Tuning a nanobody against a Roadblock/LAMTOR2 domain-containing protein from Chloroflexota

Target sequence: MDSKQVLTRTKAGRRFMGFMRALNRGSEQDVRGLVENDITDDALNAHSAEVWEAQLQYIRAMSGGLRVVNVIAEDEYRVVVLMQAHDNERLHVIDMAVEEDFPHRVAQFIQRLA

Starting nanobody, numbered sequentially along the chain: EVQLQASGGGLVQAGGSLRLSCAASGSIFRVLDMAWYRQSPGKERELVAKSDVVTTSYADSVKGRFTISNDAAKNTVDLQMNSLKPEDTAVYYCNARVPKSPIWADDYEDVWGQGTQVTVSS

Predicted structure:
Amino acid sequence: MDSKQVLTRTKAGRRFMGFMRALNRGSEQDVRGLVENDITDDALNAHSAEVWEAQLQYIRAMSGGLRVVNVIAEDEYRVVVLMQAHDNERLHVIDMAVEEDFPHRVAQFIQRLA
Amino acid sequence: EVQLQASGGGLVQAGGSLRLSCAASGSIFRVLDMAWYRQSPGKERELVAKSDVVTTSYADSVKGRFTISNDAAKNTVDLQMNSLKPEDTAVYYCNARVPKSPIWADDYEDVWGQGTQVTVSS
């Protein structure tokens, strides 16, 4: 089963695919839309919308976009995905969790180099 | 305010099995990794097994006998201990790196549980 099929099986996986599609487009409007619509209130209480936008834009800028290499771990509300940067081919790990309640907004989105 | 609760210890004969469990509470973010340490009387606390979502590692003395498993959704980690030996007798402590940020991995807190006694009789 390829990584795209794996990522469609859970609420976290489906959110991850949509979230990454918008982040990879990377416009200010795309990123603002993610922060306004797809991040939980608790996560926005931890860091302001402006901080979230800056971090997401930074990830996009430093990578040139991230493509899925492999799904490292998956459950209903969390995915850990190995990603490769378009611009320099460096490997990143994205650890994303979503809230259990509908609409399963992003509660955690942690990027690190592999 | 994050708390770790360890359970599952006890007395067992050599060759037997036990399963330890540890759950984190009070954190709004998913833990980065969890680990089990142990301490015998008169010795320093030593790493037994460590798990993050990506990797696991074990002390040489327990490889092949112990298995760490992680439930990221519940912030829990279990340690399945098989083929127990008297040398495994110790207080077992769980540890977690708990994120203080939903976006930065290097902003975390180390948290320790109170420990659970495992005694292996010969």

All structures and binding changes here are computed predictions, not measurements.

Problem. In CDR2 of the nanobody, D52 has no steady contact with the target. What does D to N at position 52 do?

Solution. The modelled interaction gets stronger, and this variant becomes the template. N52 makes no steady contact either, but the binder's L32 gains a backbone hydrogen bond to target R112, and its D33 a salt bridge to the same arginine. Removing a negative charge may help indirectly, by letting CDR1 settle against R112.

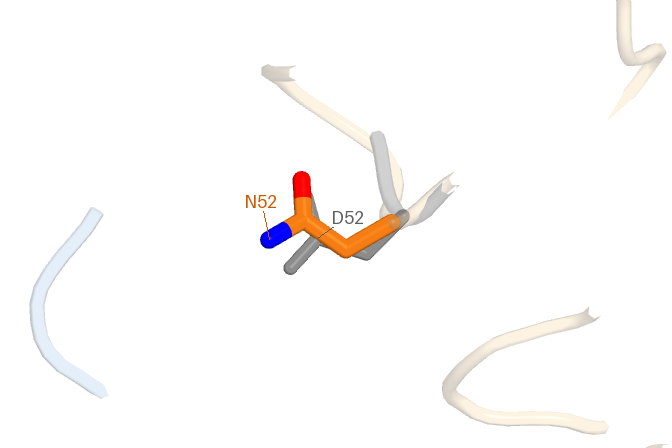
D to N at position 52, with no target residue close enough to draw; close-ups show the old side chain in gray, the new in orange and target residues in blue. Dashes in these pictures mark polar contacts in a single prediction; the text counts only contacts that most of the models share.

Problem. The binder's F29 and R30, in CDR1, only graze target Q108, with R30 also brushing R78. In CDR3, I103 packs against target H47 and W52. What follows from F to I at position 29, R to S at position 30 and I to L at position 103?

Solution. Computed binding goes up, and all three mutations enter the template. I29 lightly touches target R78, S30 hydrogen-bonds to D95 and Q108, and L103 reaches Q55 as well as H47 and W52. Removing an arginine near R78 could ease repulsion, and leucine may fit the helical surface better, but the credit cannot be divided.

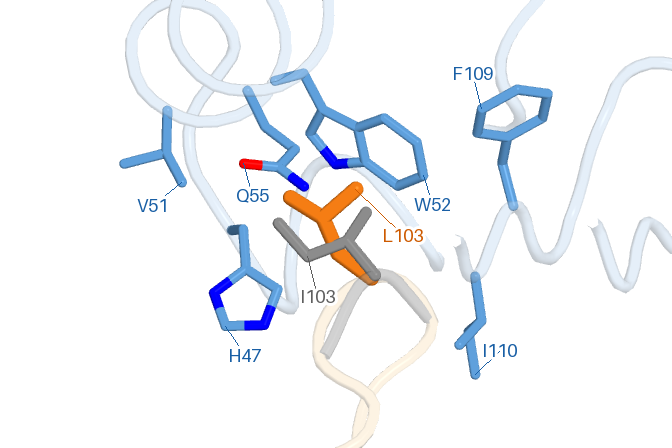
I to L at position 103, with target H47, W52 and Q55.

Problem. Binder L32 lies against target R112 and hydrogen-bonds to it through the backbone. How does L to F at position 32 fare?

Solution. Computed binding is essentially unchanged, so the template stays. F32 packs on target V80, V93 and R112, but the backbone bond goes, as does binder V53's contact with V80. The gains and losses seem to cancel.

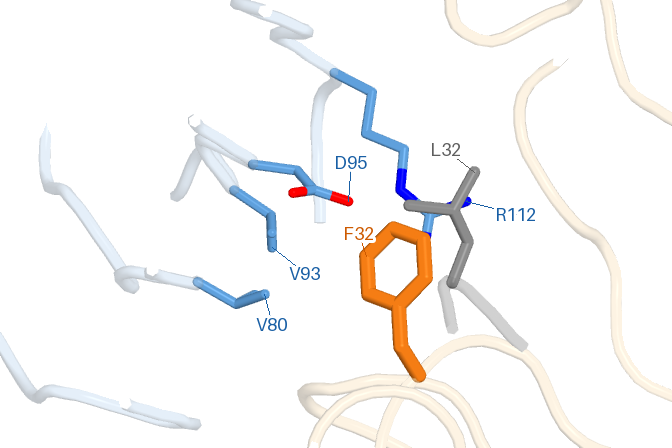
L to F at position 32, with target V80, V93 and R112.

Problem. Binder S30 hydrogen-bonds to target D95 and Q108, while L32 and CDR3's A105 both rest on R112. What happens with S to E at position 30, L to E at position 32 and A to W at position 105?

Solution. The modelled interaction gets much weaker, and the set is dropped. No reliable binding arrangement is predicted, so new contacts cannot be read. Glutamate near target D95 could be repelled and tryptophan could crowd R112, but neither idea is tested separately.

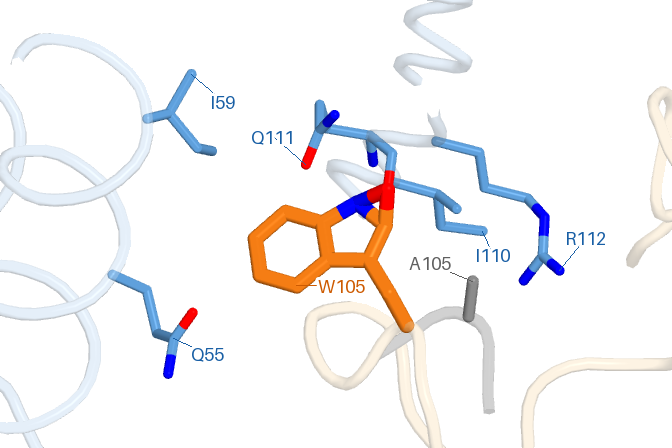
A to W at position 105, with target I110, Q111 and R112.

Problem. P99, in the binder's CDR3, packs against target I110. What is the effect of P to A at position 99?

Solution. Computed binding goes up, and the template now carries A99. Alanine hardly reaches I110, and L32 stops packing on R112, yet CDR1 gains elsewhere: I28 makes a backbone hydrogen bond to target R78, while I29 makes one to Q108 and packs on A97. Removing the rigid proline may let the loops seat more closely.

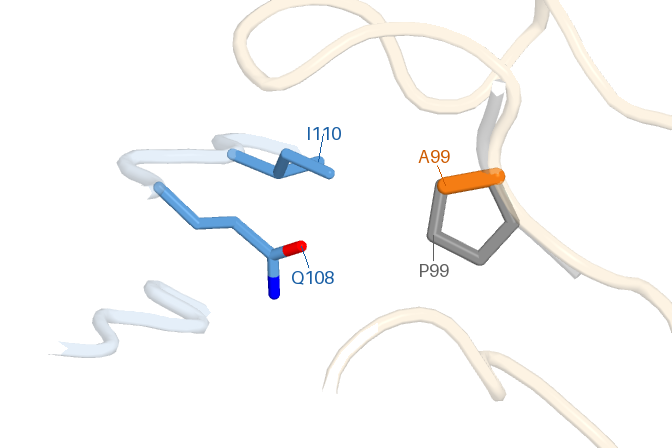
P to A at position 99, with target Q108 and I110.

Problem. Binder V31, in CDR1, hydrogen-bonds to target R78 through its backbone. What does V to D at position 31 bring?

Solution. Computed binding goes down sharply, with no dependable placement of the binder, so V31 stays. Aspartate might seem a natural partner for arginine, but the existing bond uses the main chain. A charge here may sit poorly near the target's hydrophobic V80 and acidic D95.

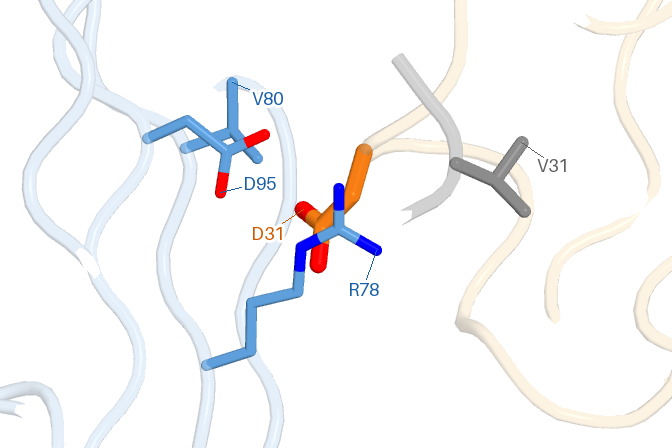
V to D at position 31, laid onto the earlier pose, with target R78, V80 and D95.

Problem. Binder D33 forms a salt bridge with target R112. How does D to G at position 33 change things?

Solution. The modelled interaction gets weaker, and the template keeps D33. Glycine makes no lasting contact, and the backbone bonds from binder I28 and V31 to target R78 disappear too. Despite some new contacts, losing the charge pair and adding flexibility probably loosens CDR1.

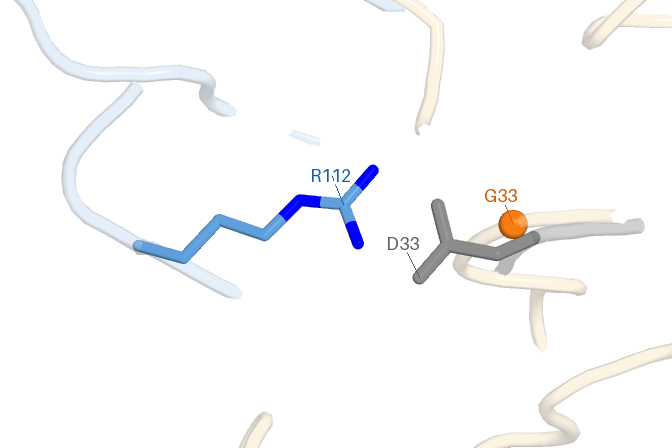
D to G at position 33, with target R112.

Problem. Binder I29 packs on target R78 and A97, with backbone bonds to R78 and Q108. V31 also bonds to R78, and A105 rests on R112. What comes of I to F at position 29, V to I at position 31 and A to G at position 105?

Solution. Computed binding goes down a long way, and none is kept. F29 and I31 retain their backbone bonds, but F29 trades target A97 for Y77. G105 leaves R112 and merely brushes I110, and binder L32 loses its bond to R112. A looser hold on that arginine may contribute, though no single mutation can be blamed.

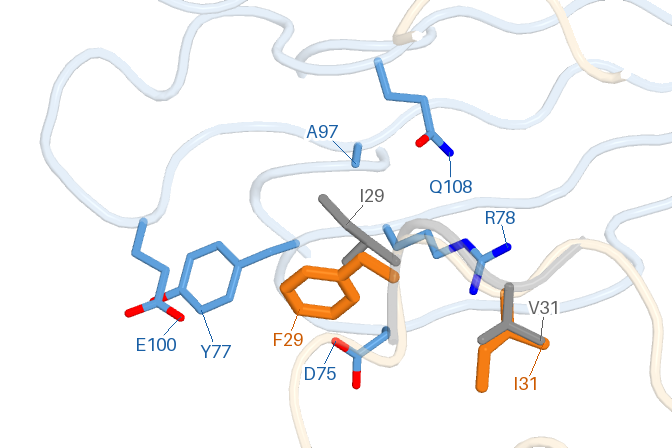
I to F at position 29 and V to I at position 31, with target Y77, R78, A97 and Q108.

Problem. In CDR3, S101 hydrogen-bonds to target H47. P102 nestles against A43, A46, H47 and W52 and pairs backbones with F109, while L103 covers H47, W52 and Q55. What results from S to N at position 101, P to T at position 102 and L to I at position 103?

Solution. The modelled interaction gets far weaker, and the template stands. The prediction finds no trustworthy pose. Isoleucine at 103 was compatible with a predicted interface earlier, which points suspicion toward the other two mutations without settling the matter.

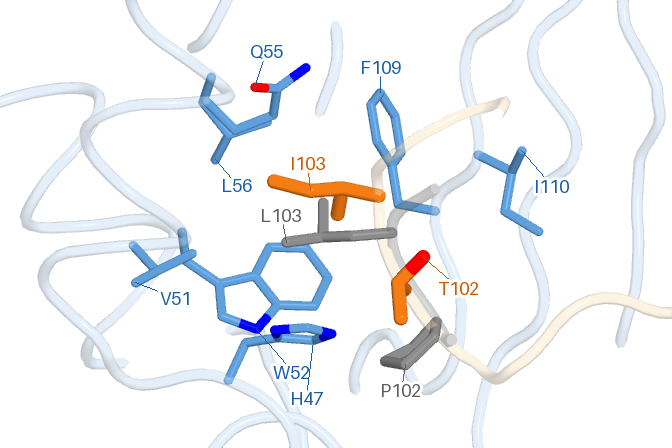
P to T at position 102 and L to I at position 103, with target H47, W52 and F109.

Problem. Binder L103 touches target H47, W52 and Q55. What does L to V at position 103 do alone?

Solution. Computed binding goes down steeply, so leucine remains. V103 still meets W52 and Q55 but misses H47, and binder I28 and I29 lose their backbone bonds to target R78. Valine is probably too short to fill this site.

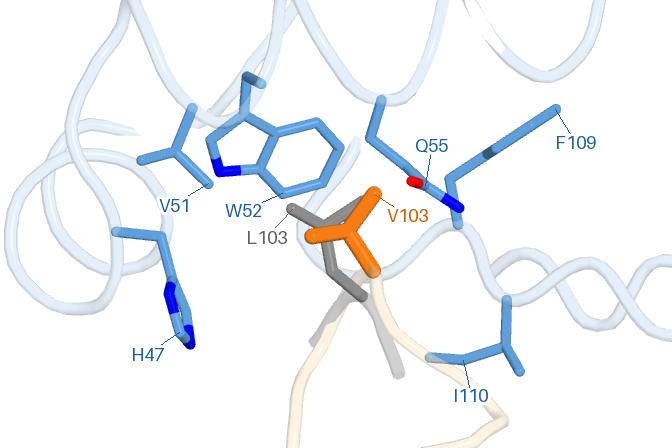
L to V at position 103, with target H47, W52 and Q55.

Problem. Binder V31 holds target R78 by a backbone hydrogen bond. What about V to Y at position 31?

Solution. The modelled interaction is much weaker, and the mutation is discarded. Y31 only skims R78, while binder I28 loses its bond to R78 and I29 its contacts with A97 and Q108. The large ring seems to unseat this stretch of CDR1. Together with the aspartate result, this suggests a need for a compact, nonpolar residue.

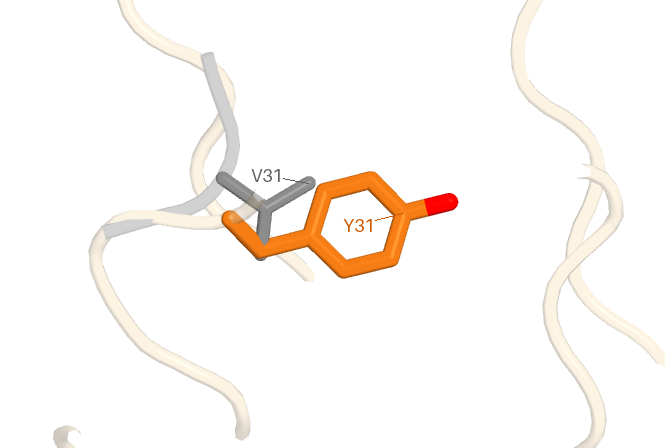
V to Y at position 31, with no target residue close enough to draw.

Problem. In the current template, binder S30 only brushes target Q108. How does S to V at position 30 turn out?

Solution. Computed binding goes down, and serine stays. V30 does pack on Q108, but binder I28 and I29 lose their backbone bonds to target R78, and I29 leaves A97. The branched side chain may win its own contact by displacing its neighbours.

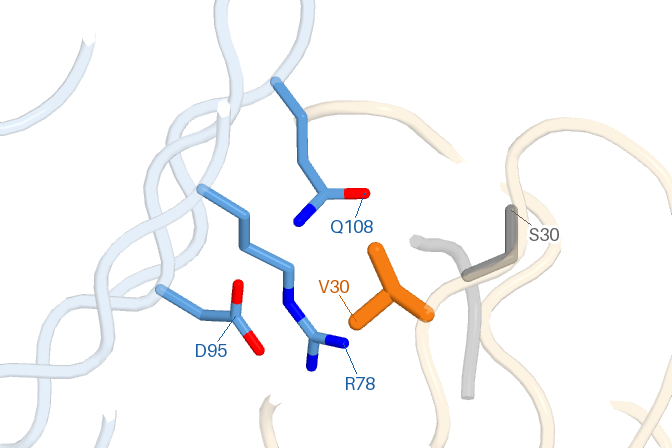
S to V at position 30, with target R78, D95 and Q108.

Problem. Binder S30 grazes target Q108, P102 sits among A43, A46, H47 and W52 with a backbone bond to F109, and A105 touches R112. What follows from S to Q at position 30, P to A at position 102 and A to Y at position 105?

Solution. The modelled interaction gets far weaker, leaving the template as it is. Q30 hydrogen-bonds to target R78 and Q108 and packs on I110, and Y105 still touches R112. A102 keeps the F109 bond but exchanges proline's packing for a contact with Q108. That lost packing is a plausible cause, though it is not isolated.

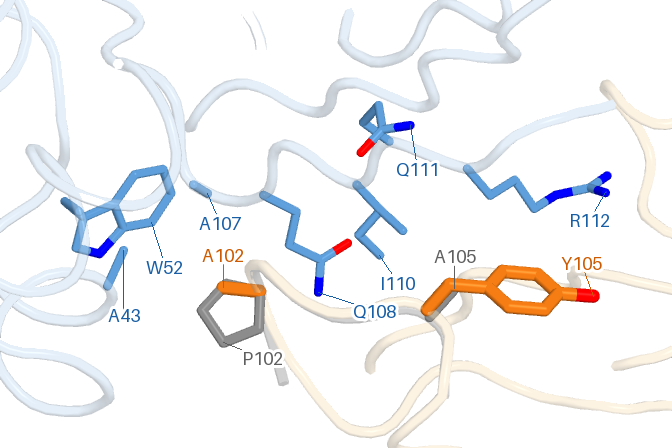
P to A at position 102 and A to Y at position 105, with target A43, W52, Q108 and R112.

Problem. The methyl group of binder A105 lies against target R112. What is the effect of A to V at position 105?

Solution. Computed binding goes down heavily, so A105 is retained. Valine finds no steady contact, and binder I28 and I29 lose their backbone bonds to target R78. A branched residue may distort this part of CDR3. Alanine could be a close fit, since variants with glycine, tyrosine or tryptophan here also fared badly, albeit alongside other mutations.

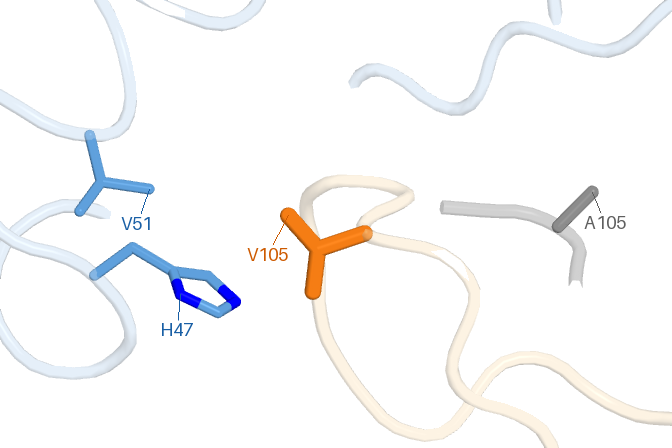
A to V at position 105, with target H47 and V51.

Problem. With A99 in the template, binder L32 contacts target R112 through a backbone bond. What does L to F at position 32 do in this setting?

Solution. This time the modelled interaction gets weaker, and leucine is kept. F32 packs on target I110 and R112, again at the cost of the backbone bond and of V53's contact with V80. The I28 bond to R78 and I29 packing on A97, both gained with A99, also vanish. The same mutation probably costs more now because there is more to disturb.

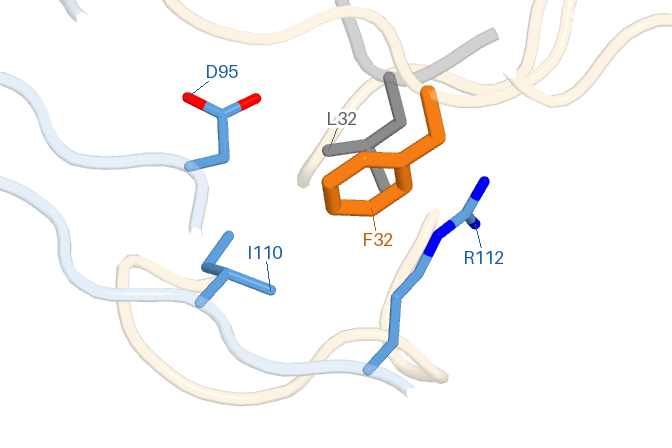
L to F at position 32, with target D95, I110 and R112.

Problem. Binder L103 spans target H47, W52 and Q55. How does L to F at position 103 compare?

Solution. Computed binding goes down by a wide margin, and the mutation is not adopted. F103 keeps W52 and Q55 and reaches F109, but loses H47, while binder V53 comes off target V80. Both valine and phenylalanine miss H47, so shape seems to matter more than hydrophobic bulk.

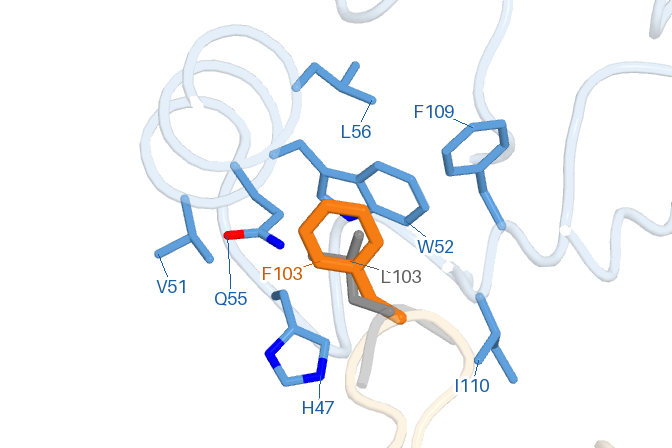
L to F at position 103, with target H47, W52, Q55 and F109.

The best design is the template carrying I29, S30, N52, A99 and L103, and its modelled interaction is much stronger than that of the starting nanobody.

Final sequence: EVQLQASGGGLVQAGGSLRLSCAASGSIISVLDMAWYRQSPGKERELVAKSNVVTTSYADSVKGRFTISNDAAKNTVDLQMNSLKPEDTAVYYCNARVAKSPLWADDYEDVWGQGTQVTVSS

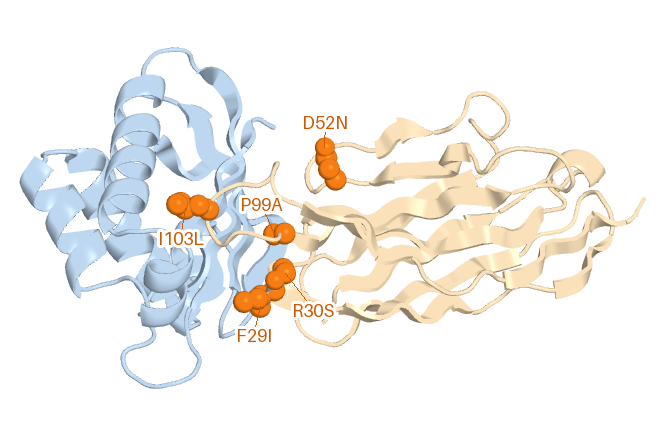
The final complex, with the target in pale blue, the binder in pale orange and side chains that differ from the start as orange spheres.

For this target, the predictions favor a CDR1 whose backbone can hydrogen-bond to the target's strands at R78, Q108 and R112. That goes with isoleucine at binder position 29 packing on A97, a small serine at 30, compact valine at 31, leucine at 32 and an acidic residue at 33 to pair with R112. In CDR2, neutral asparagine is preferred to aspartate at 52, and V53 covers the target's hydrophobic I72, V80 and V93.

In CDR3, the favored design sets S101, P102, L103 and W104 around target H47, with proline and leucine also packing on W52. Alanine suits both 99 and 105. The predictions argue against an acidic or aromatic residue at 31, glycine at 33, valine at 30 or 105, and valine or phenylalanine at 103. They also discourage adding side-chain contacts at the expense of CDR1's backbone bonds.